# Tuning a helical minibinder against an antiterminator Q family protein

The site on this antiterminator Q family protein from Enterobacterales posed a problem of mixed chemistry. Aromatic and aliphatic side chains lay beside acidic residues and a loop with exposed backbone, so a binder had to cover greasy surface while supplying partners for polar groups.

Target sequence: MLAKKILLEKQNKPGRDIQHILELWGAWAANDNSQIDWQPVAAGFKRLLPHTKKSRPQCDDDYGIIIDAAVACLQKVRKPQELQLIIVHYVYGVSKRAIARHLGLTEGRIRQKMQISEAFIEAYLNISGVIL

Starting binder, 71 residues: DEIEAKLAILKKKLSRYAKAISEARSLLKESGGDGSEREILEILLSYYIRVFRKLQRKFSRIRREFRRELQ

In silico complex, binder last:
Amino acid sequence: MLAKKILLEKQNKPGRDIQHILELWGAWAANDNSQIDWQPVAAGFKRLLPHTKKSRPQCDDDYGIIIDAAVACLQKVRKPQELQLIIVHYVYGVSKRAIARHLGLTEGRIRQKMQISEAFIEAYLNISGVIL
Amino acid sequence: DEIEAKLAILKKKLSRYAKAISEARSLLKESGGDGSEREILEILLSYYIRVFRKLQRKFSRIRREFRRELQ
């Protein structure tokens, strides 16, 4: 209890950004050491994928595994579409505008859905005592 | 000791991803989902496979190092 409380107080420092954490995780998850078959990715999203992938800053394996556990909890307790949005944006690099156009929703609606998922992941990390 | 804990965590995660991959492939094979559900499953499957392979390589590397230290 006390140690967890102290960790939570440290994590409330200004400047911490869940989007930045997920950007690091997404780059880690996207790290392509082999030519994995991106071709089986749904045909509708295939044309939205970046033609050229820029090198992105990524976290190390230990942090990636920890962040991935928080992301995976979306699968257990929330709808699969929420995890889909997180993956498509942060792992595959598709803009929120392009996602919205693809799904026939407004960009604002996509931002709202993603903000809910991001808040969930952030709360999970904070309660778990993760220091990033 | 610390290495054994890392291997146990990785093994548990690998098992979860293997199950998720198997379930997603089974659902895709049934072709009962509409285009939206198939799209979700295909995206999730691609992600699960990518992370599974990353974790599998890490597990194998750590396990190999651990066995050498026991020699």

No binder described here was made or assayed; all structures and binding effects are predictions.

The binder met the target mainly through its second helix, with K13 and Y17 contributing from the first. At each step a script made swaps in the parent, meaning the best design up to that point.

## 1. Positions 47 and 50

Y to I at position 47 and R to Y at position 50 on the binder: predicted binding sharply down versus the parent. Binder Y47 had rested against target W25 and I87 and hydrogen bonded to D68, while binder R50 had bonded to the backbone of target A30. The variant could not be placed reliably, so the cost of each swap stayed unknown.

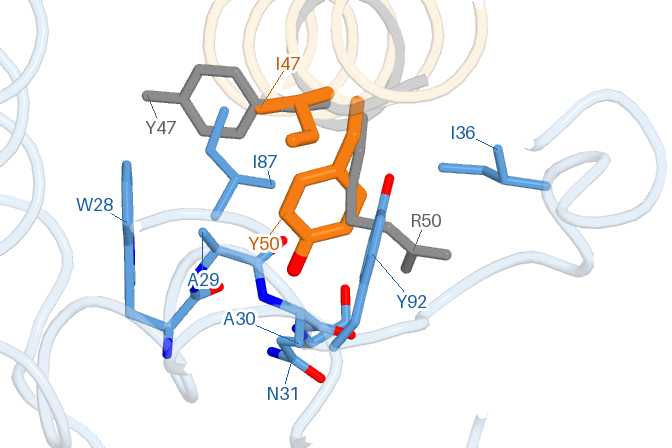
Y to I at position 47 and R to Y at position 50, overlaid on the parent's pose near target A30 and I87, with old side chains gray, new ones orange and target residues blue. Here and below, any dashes link polar atoms that lie close in one sampled model; the text counts only contacts that most of the models share.

## 2. Positions 47 and 53

With Y to F at position 47 and R to K at position 53, the modelled interaction was preserved, and the parent stayed. Binder F47 gave up the bond to target D68 but kept W25 and I87 and added V91, suggesting that the ring mattered more than the hydroxyl. Binder residue 53 traded target I36 for a glancing contact with W38.

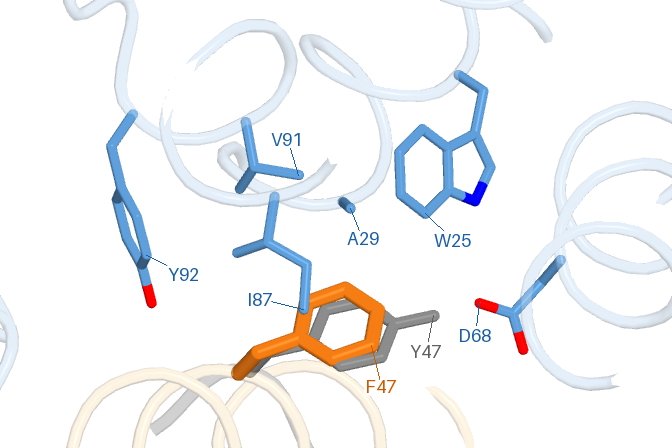
Y to F at position 47, with target W25, D68, I87 and V91.

## 3. Positions 43 and 58

The variant with I to V at position 43 and K to R at position 58 was predicted to perform far better than the parent, and replaced it. Binder V43 met the same target residues as isoleucine: F45, Q84, I87 and V88. Binder R58 kept the salt bridges to target D61 and D62 but left I65. These contacts did not explain the gain, although valine may have fitted a tight space more easily.

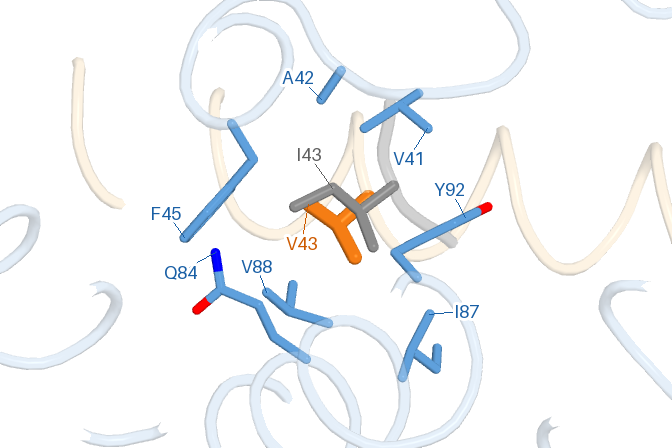
I to V at position 43, with target F45, Q84, I87 and V88.

## 4. Positions 44 and 50

L to Q at position 44 and R to K at position 50 left predicted binding flat, and neither was kept. Binder Q44 exchanged nonpolar contact with target L83 for hydrogen bonds to Q75 and Q84. Binder K50 lost the bond to the target A30 backbone, and its salt bridge moved from D37 to D32. New polar partners may have offset the losses.

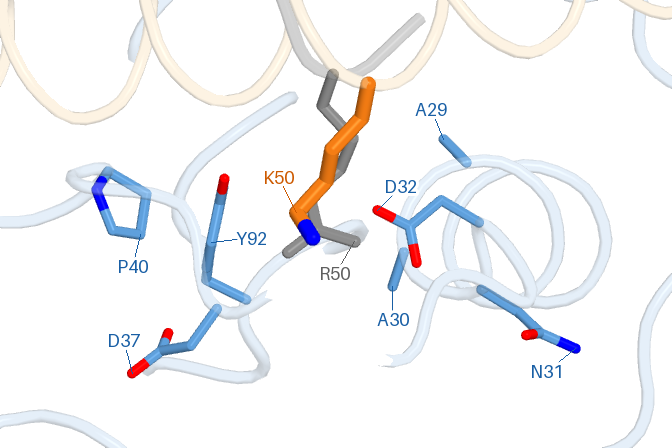
R to K at position 50, with target A30, D32 and D37.

## 5. Positions 43 and 57

In the variant with V to I at position 43 and R to H at position 57, the computed interaction was weakened, so the parent stood. Binder I43 touched the same target residues as valine, while binder H57 lost arginine's salt bridge to target D32. Either swap could have been responsible, but the result agreed with a preference for valine at 43.

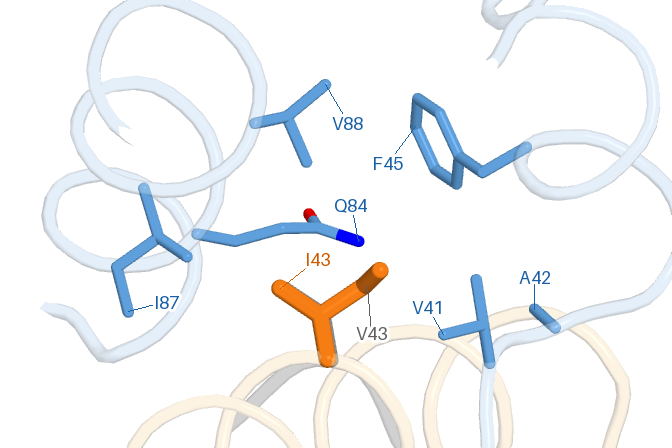
V to I at position 43, with target F45, Q84, I87 and V88.

## 6. Positions 23 and 51

Against the target, the variant with E to D at position 23 and V to I at position 51 was expected to outperform the parent, and both swaps were carried forward. Binder V51 had only grazed target A29 and D68, whereas I51 settled against W28 and A29. Binder residue 23 had no lasting target contact in either form, making isoleucine's extra reach the likelier explanation.

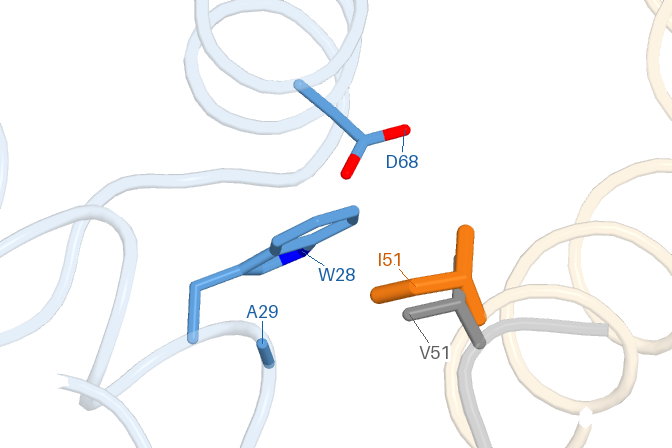
V to I at position 51, with target W28, A29 and D68.

## 7. Positions 40 and 57

I to L at position 40 and R to H at position 57: predicted binding level with the parent, which was retained. Binder L40 covered target P80, Q81 and Q84 just as its isomer had. Binder H57 again lost the salt bridge to target D32, only brushing N33 and D61. That this was tolerated pointed toward isoleucine at 43 as the liability in step 5.

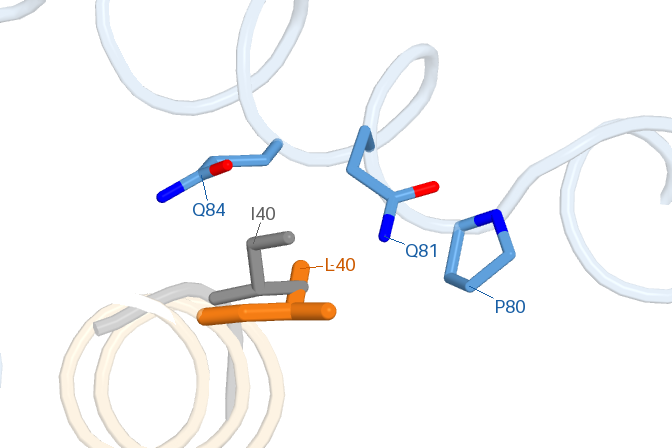
I to L at position 40, with target P80, Q81 and Q84.

## 8. Positions 46 and 51

With S to D at position 46 and I to V at position 51, the modelled interaction held steady, and the parent was unchanged. Binder D46 kept serine's hydrogen bond to target Y92 and lay against Y92 and Q39 instead of V41. Binder V51 withdrew from target W28 and A29 to touch D68. A gain at 46 could have masked a loss at 51.

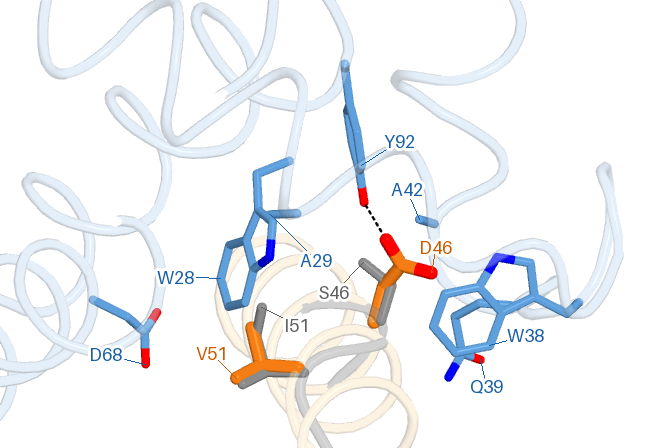
S to D at position 46 and I to V at position 51, with target W28, A29, D68 and Y92.

## 9. Positions 43 and 45

The variant with V to S at position 43 and L to F at position 45 was predicted to perform worse than the parent and was dropped. Binder S43 hydrogen bonded to target Q84 and, through backbone, to Y92, but no longer covered F45, I87 or V88. Binder residue 45 made no stable target contact either way, so the lost hydrophobic cover was the probable cause.

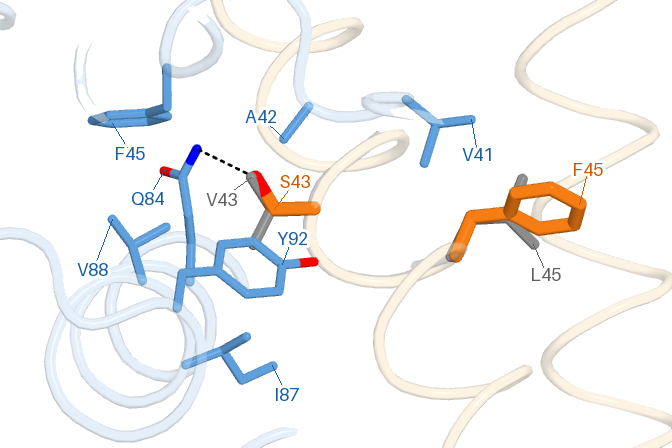
V to S at position 43 and L to F at position 45, with target F45, Q84, I87, V88 and Y92.

## 10. Positions 20 and 46

A to R at position 20 and S to D at position 46 raised predicted binding, and this variant became the parent. Binder R20, on the first helix, just reached target A72 and Q75, where alanine had made no steady contact. Binder D46 both bonded to and leaned on target Y92, which binder V43 now also touched. A carboxylate is a good acceptor for a tyrosine hydroxyl, but neither swap was tried alone.

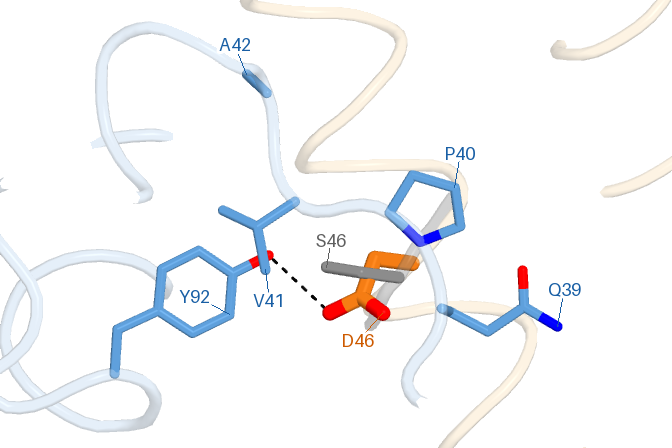
S to D at position 46, with target V41 and Y92.

## 11. Positions 17 and 47

In the variant with Y to W at position 17 and Y to Q at position 47, the predicted interaction was greatly weakened, and the parent stayed. Both binder tyrosines had hydrogen bonded to target D68, and Y47 had also covered W25, L83 and I87. No trustworthy pose emerged. As in step 1, the ring at 47 was gone, though tryptophan's bulk at 17 may also have hurt.

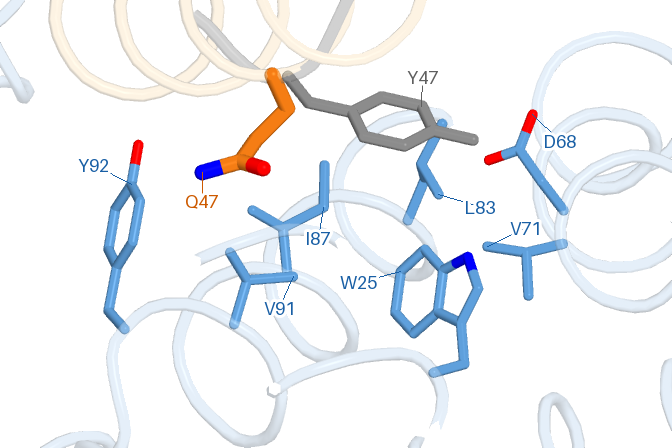
Y to Q at position 47, overlaid on the parent's pose beside target W25, D68, L83 and I87.

## 12. Positions 44 and 46

The variant with L to E at position 44 and D to F at position 46 was expected to fall far short of the parent and was set aside. Binder E44 bonded to target Q84 but left L83. Binder F46, unable to accept the hydrogen bond from target Y92, turned to W38 and Q39, and binder I40 lost target P80 and Q81. Since glutamine had been tolerated at 44, the new charge there or the ring at 46 seemed likelier culprits than losing leucine.

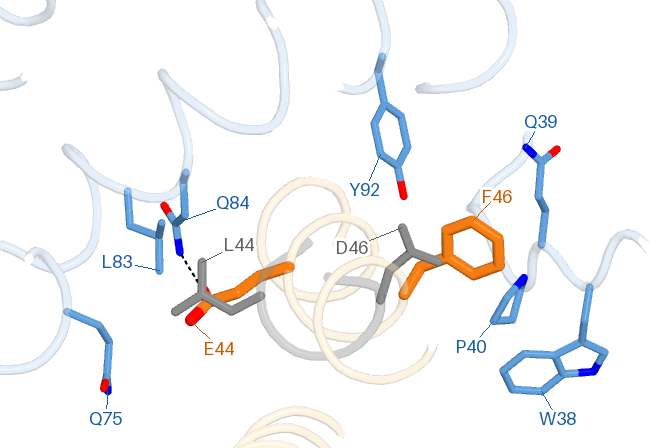
L to E at position 44 and D to F at position 46, with target W38, Q39, L83, Q84 and Y92.

## 13. Positions 1 and 13

D to S at position 1 and K to L at position 13: computed binding flat versus the parent, with neither swap adopted. Binder residue 1 formed no steady target contact before or after. Binder K13 had lain against target I65, which L13 scarcely reached, so that contact appeared to contribute little.

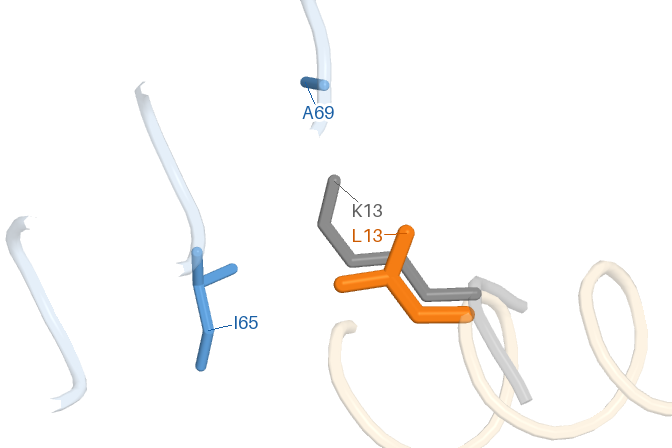
K to L at position 13, with target I65 and A69.

## 14. Positions 13 and 64

With K to L at position 13 and R to E at position 64, the modelled interaction was maintained, as was the parent. Binder L13 again only skimmed target I65. Neither form of binder residue 64 engaged the target, which probably explained why reversing its charge was tolerated.

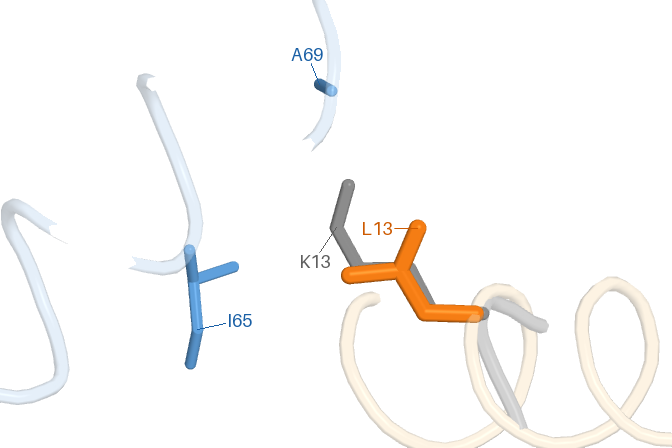
K to L at position 13, beside target I65 and A69.

## 15. Positions 43 and 47

The variant with V to S at position 43 and Y to Q at position 47 was predicted to perform much worse than the parent and was discarded. Binder V43 and Y47 had together covered target W25, F45, L83, I87, V88 and Y92. The variant yielded no reliable placement, plausibly because polar side chains could not stand in for this hydrophobic core.

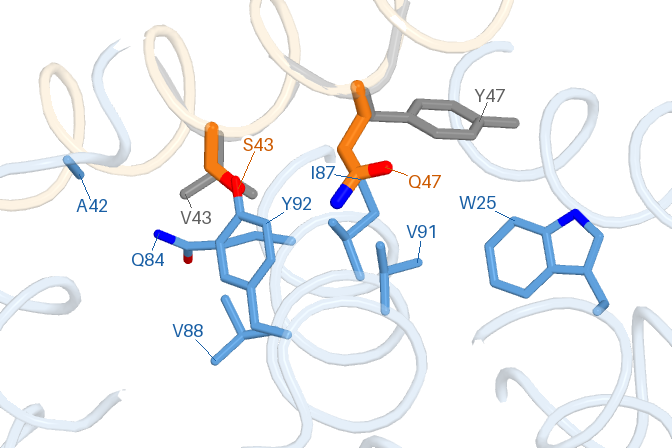
V to S at position 43 and Y to Q at position 47, overlaid on the parent's pose near target W25, I87, V88 and Y92.

## 16. Positions 43 and 57

V to F at position 43 and R to K at position 57 sent predicted binding steeply down, leaving the parent in place. Binder F43 touched target A42 instead of F45, the pose shifted, and binder E39 lost target F45 and H102. At binder position 57, only a faint contact with target N33 disappeared. The ring was probably too large for valine's space.

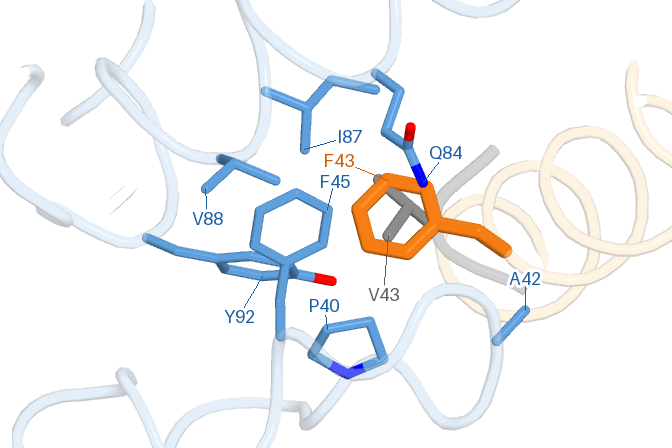
V to F at position 43, with target A42, F45, I87, V88 and Y92.

## 17. Positions 13 and 57

In the variant with K to L at position 13 and R to K at position 57, the predicted interaction was preserved, and the parent remained. Binder L13 loosened the contact with target I65, while binder K57 grazed target N33 as arginine had. Tolerance of lysine here further implicated phenylalanine in step 16.

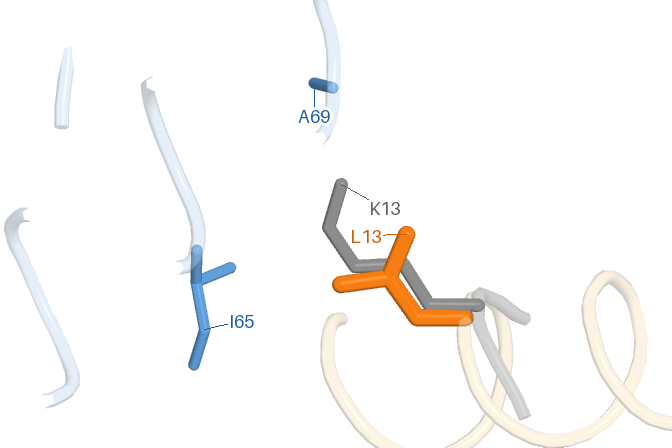
K to L at position 13, near target I65 and A69.

## 18. Positions 42 and 57

The variant with E to F at position 42 and R to H at position 57 was expected to perform on par with the parent and was not kept. Binder E42 had rested on target A42, but F42 merely brushed V41. Binder residue 57 traded a marginal contact with target N33 for one with D61. The new ring apparently found little surface to cover.

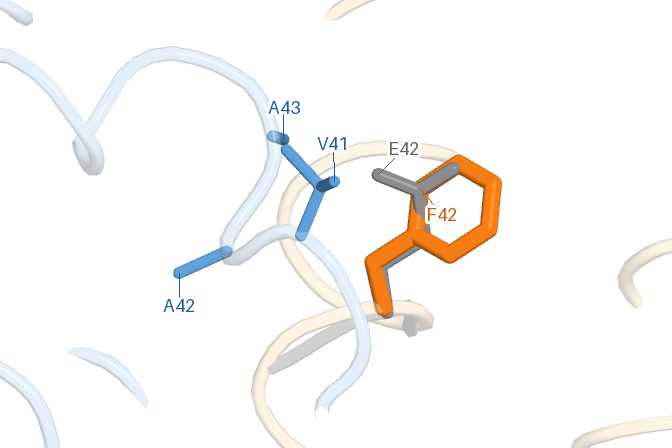
E to F at position 42, with target V41, A42 and A43.

## The final design and what the target wanted

The best design came from step 10. It had a confidently modelled interface and was predicted to bind far better than the start. It carried A to R at position 20, E to D at position 23, I to V at position 43, S to D at position 46, V to I at position 51 and K to R at position 58.

Final sequence: DEIEAKLAILKKKLSRYAKRISDARSLLKESGGDGSEREILEVLLDYYIRIFRKLQRRFSRIRREFRRELQ

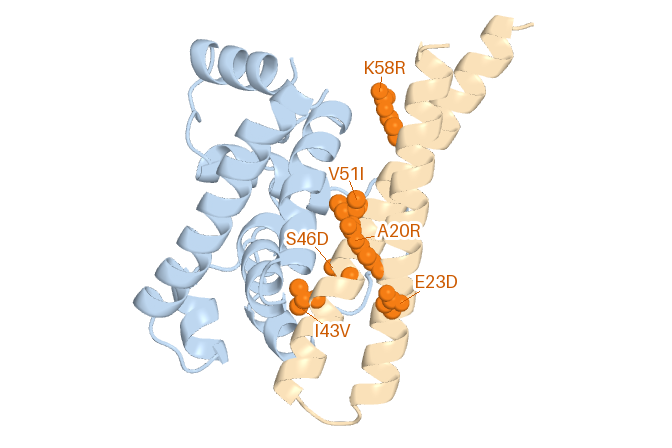
The final complex, with the target pale blue, the binder pale orange and side chains that differ from the start as orange spheres.

The predictions favored a closely fitted hydrophobic core on the binder's second helix. Position 43 did best with valine against target F45, I87 and V88; variants with larger or polar residues there all fared worse. Position 47 appeared to need an aromatic ring, tyrosine or phenylalanine, against target W25 and I87.

Around that core, the predictions favored isoleucine at binder position 51 to reach target W28, and a small hydrogen-bonding residue at 46, aspartate in the best design, for target Y92. Basic residues at binder positions 50 and 58 faced the target's A30 loop region and acidic D61 and D62. Binder Y17, E39 and K54 supplied hydrogen bonds to target D68, H102 and the W28 backbone, though their individual value was not isolated.

Binder positions 13, 40, 42 and 57 tolerated the swaps tried, and 44 accepted leucine or glutamine. The predictions argued against removing the ring at 47, making 43 larger or polar, and pairing glutamate at 44 with phenylalanine at 46.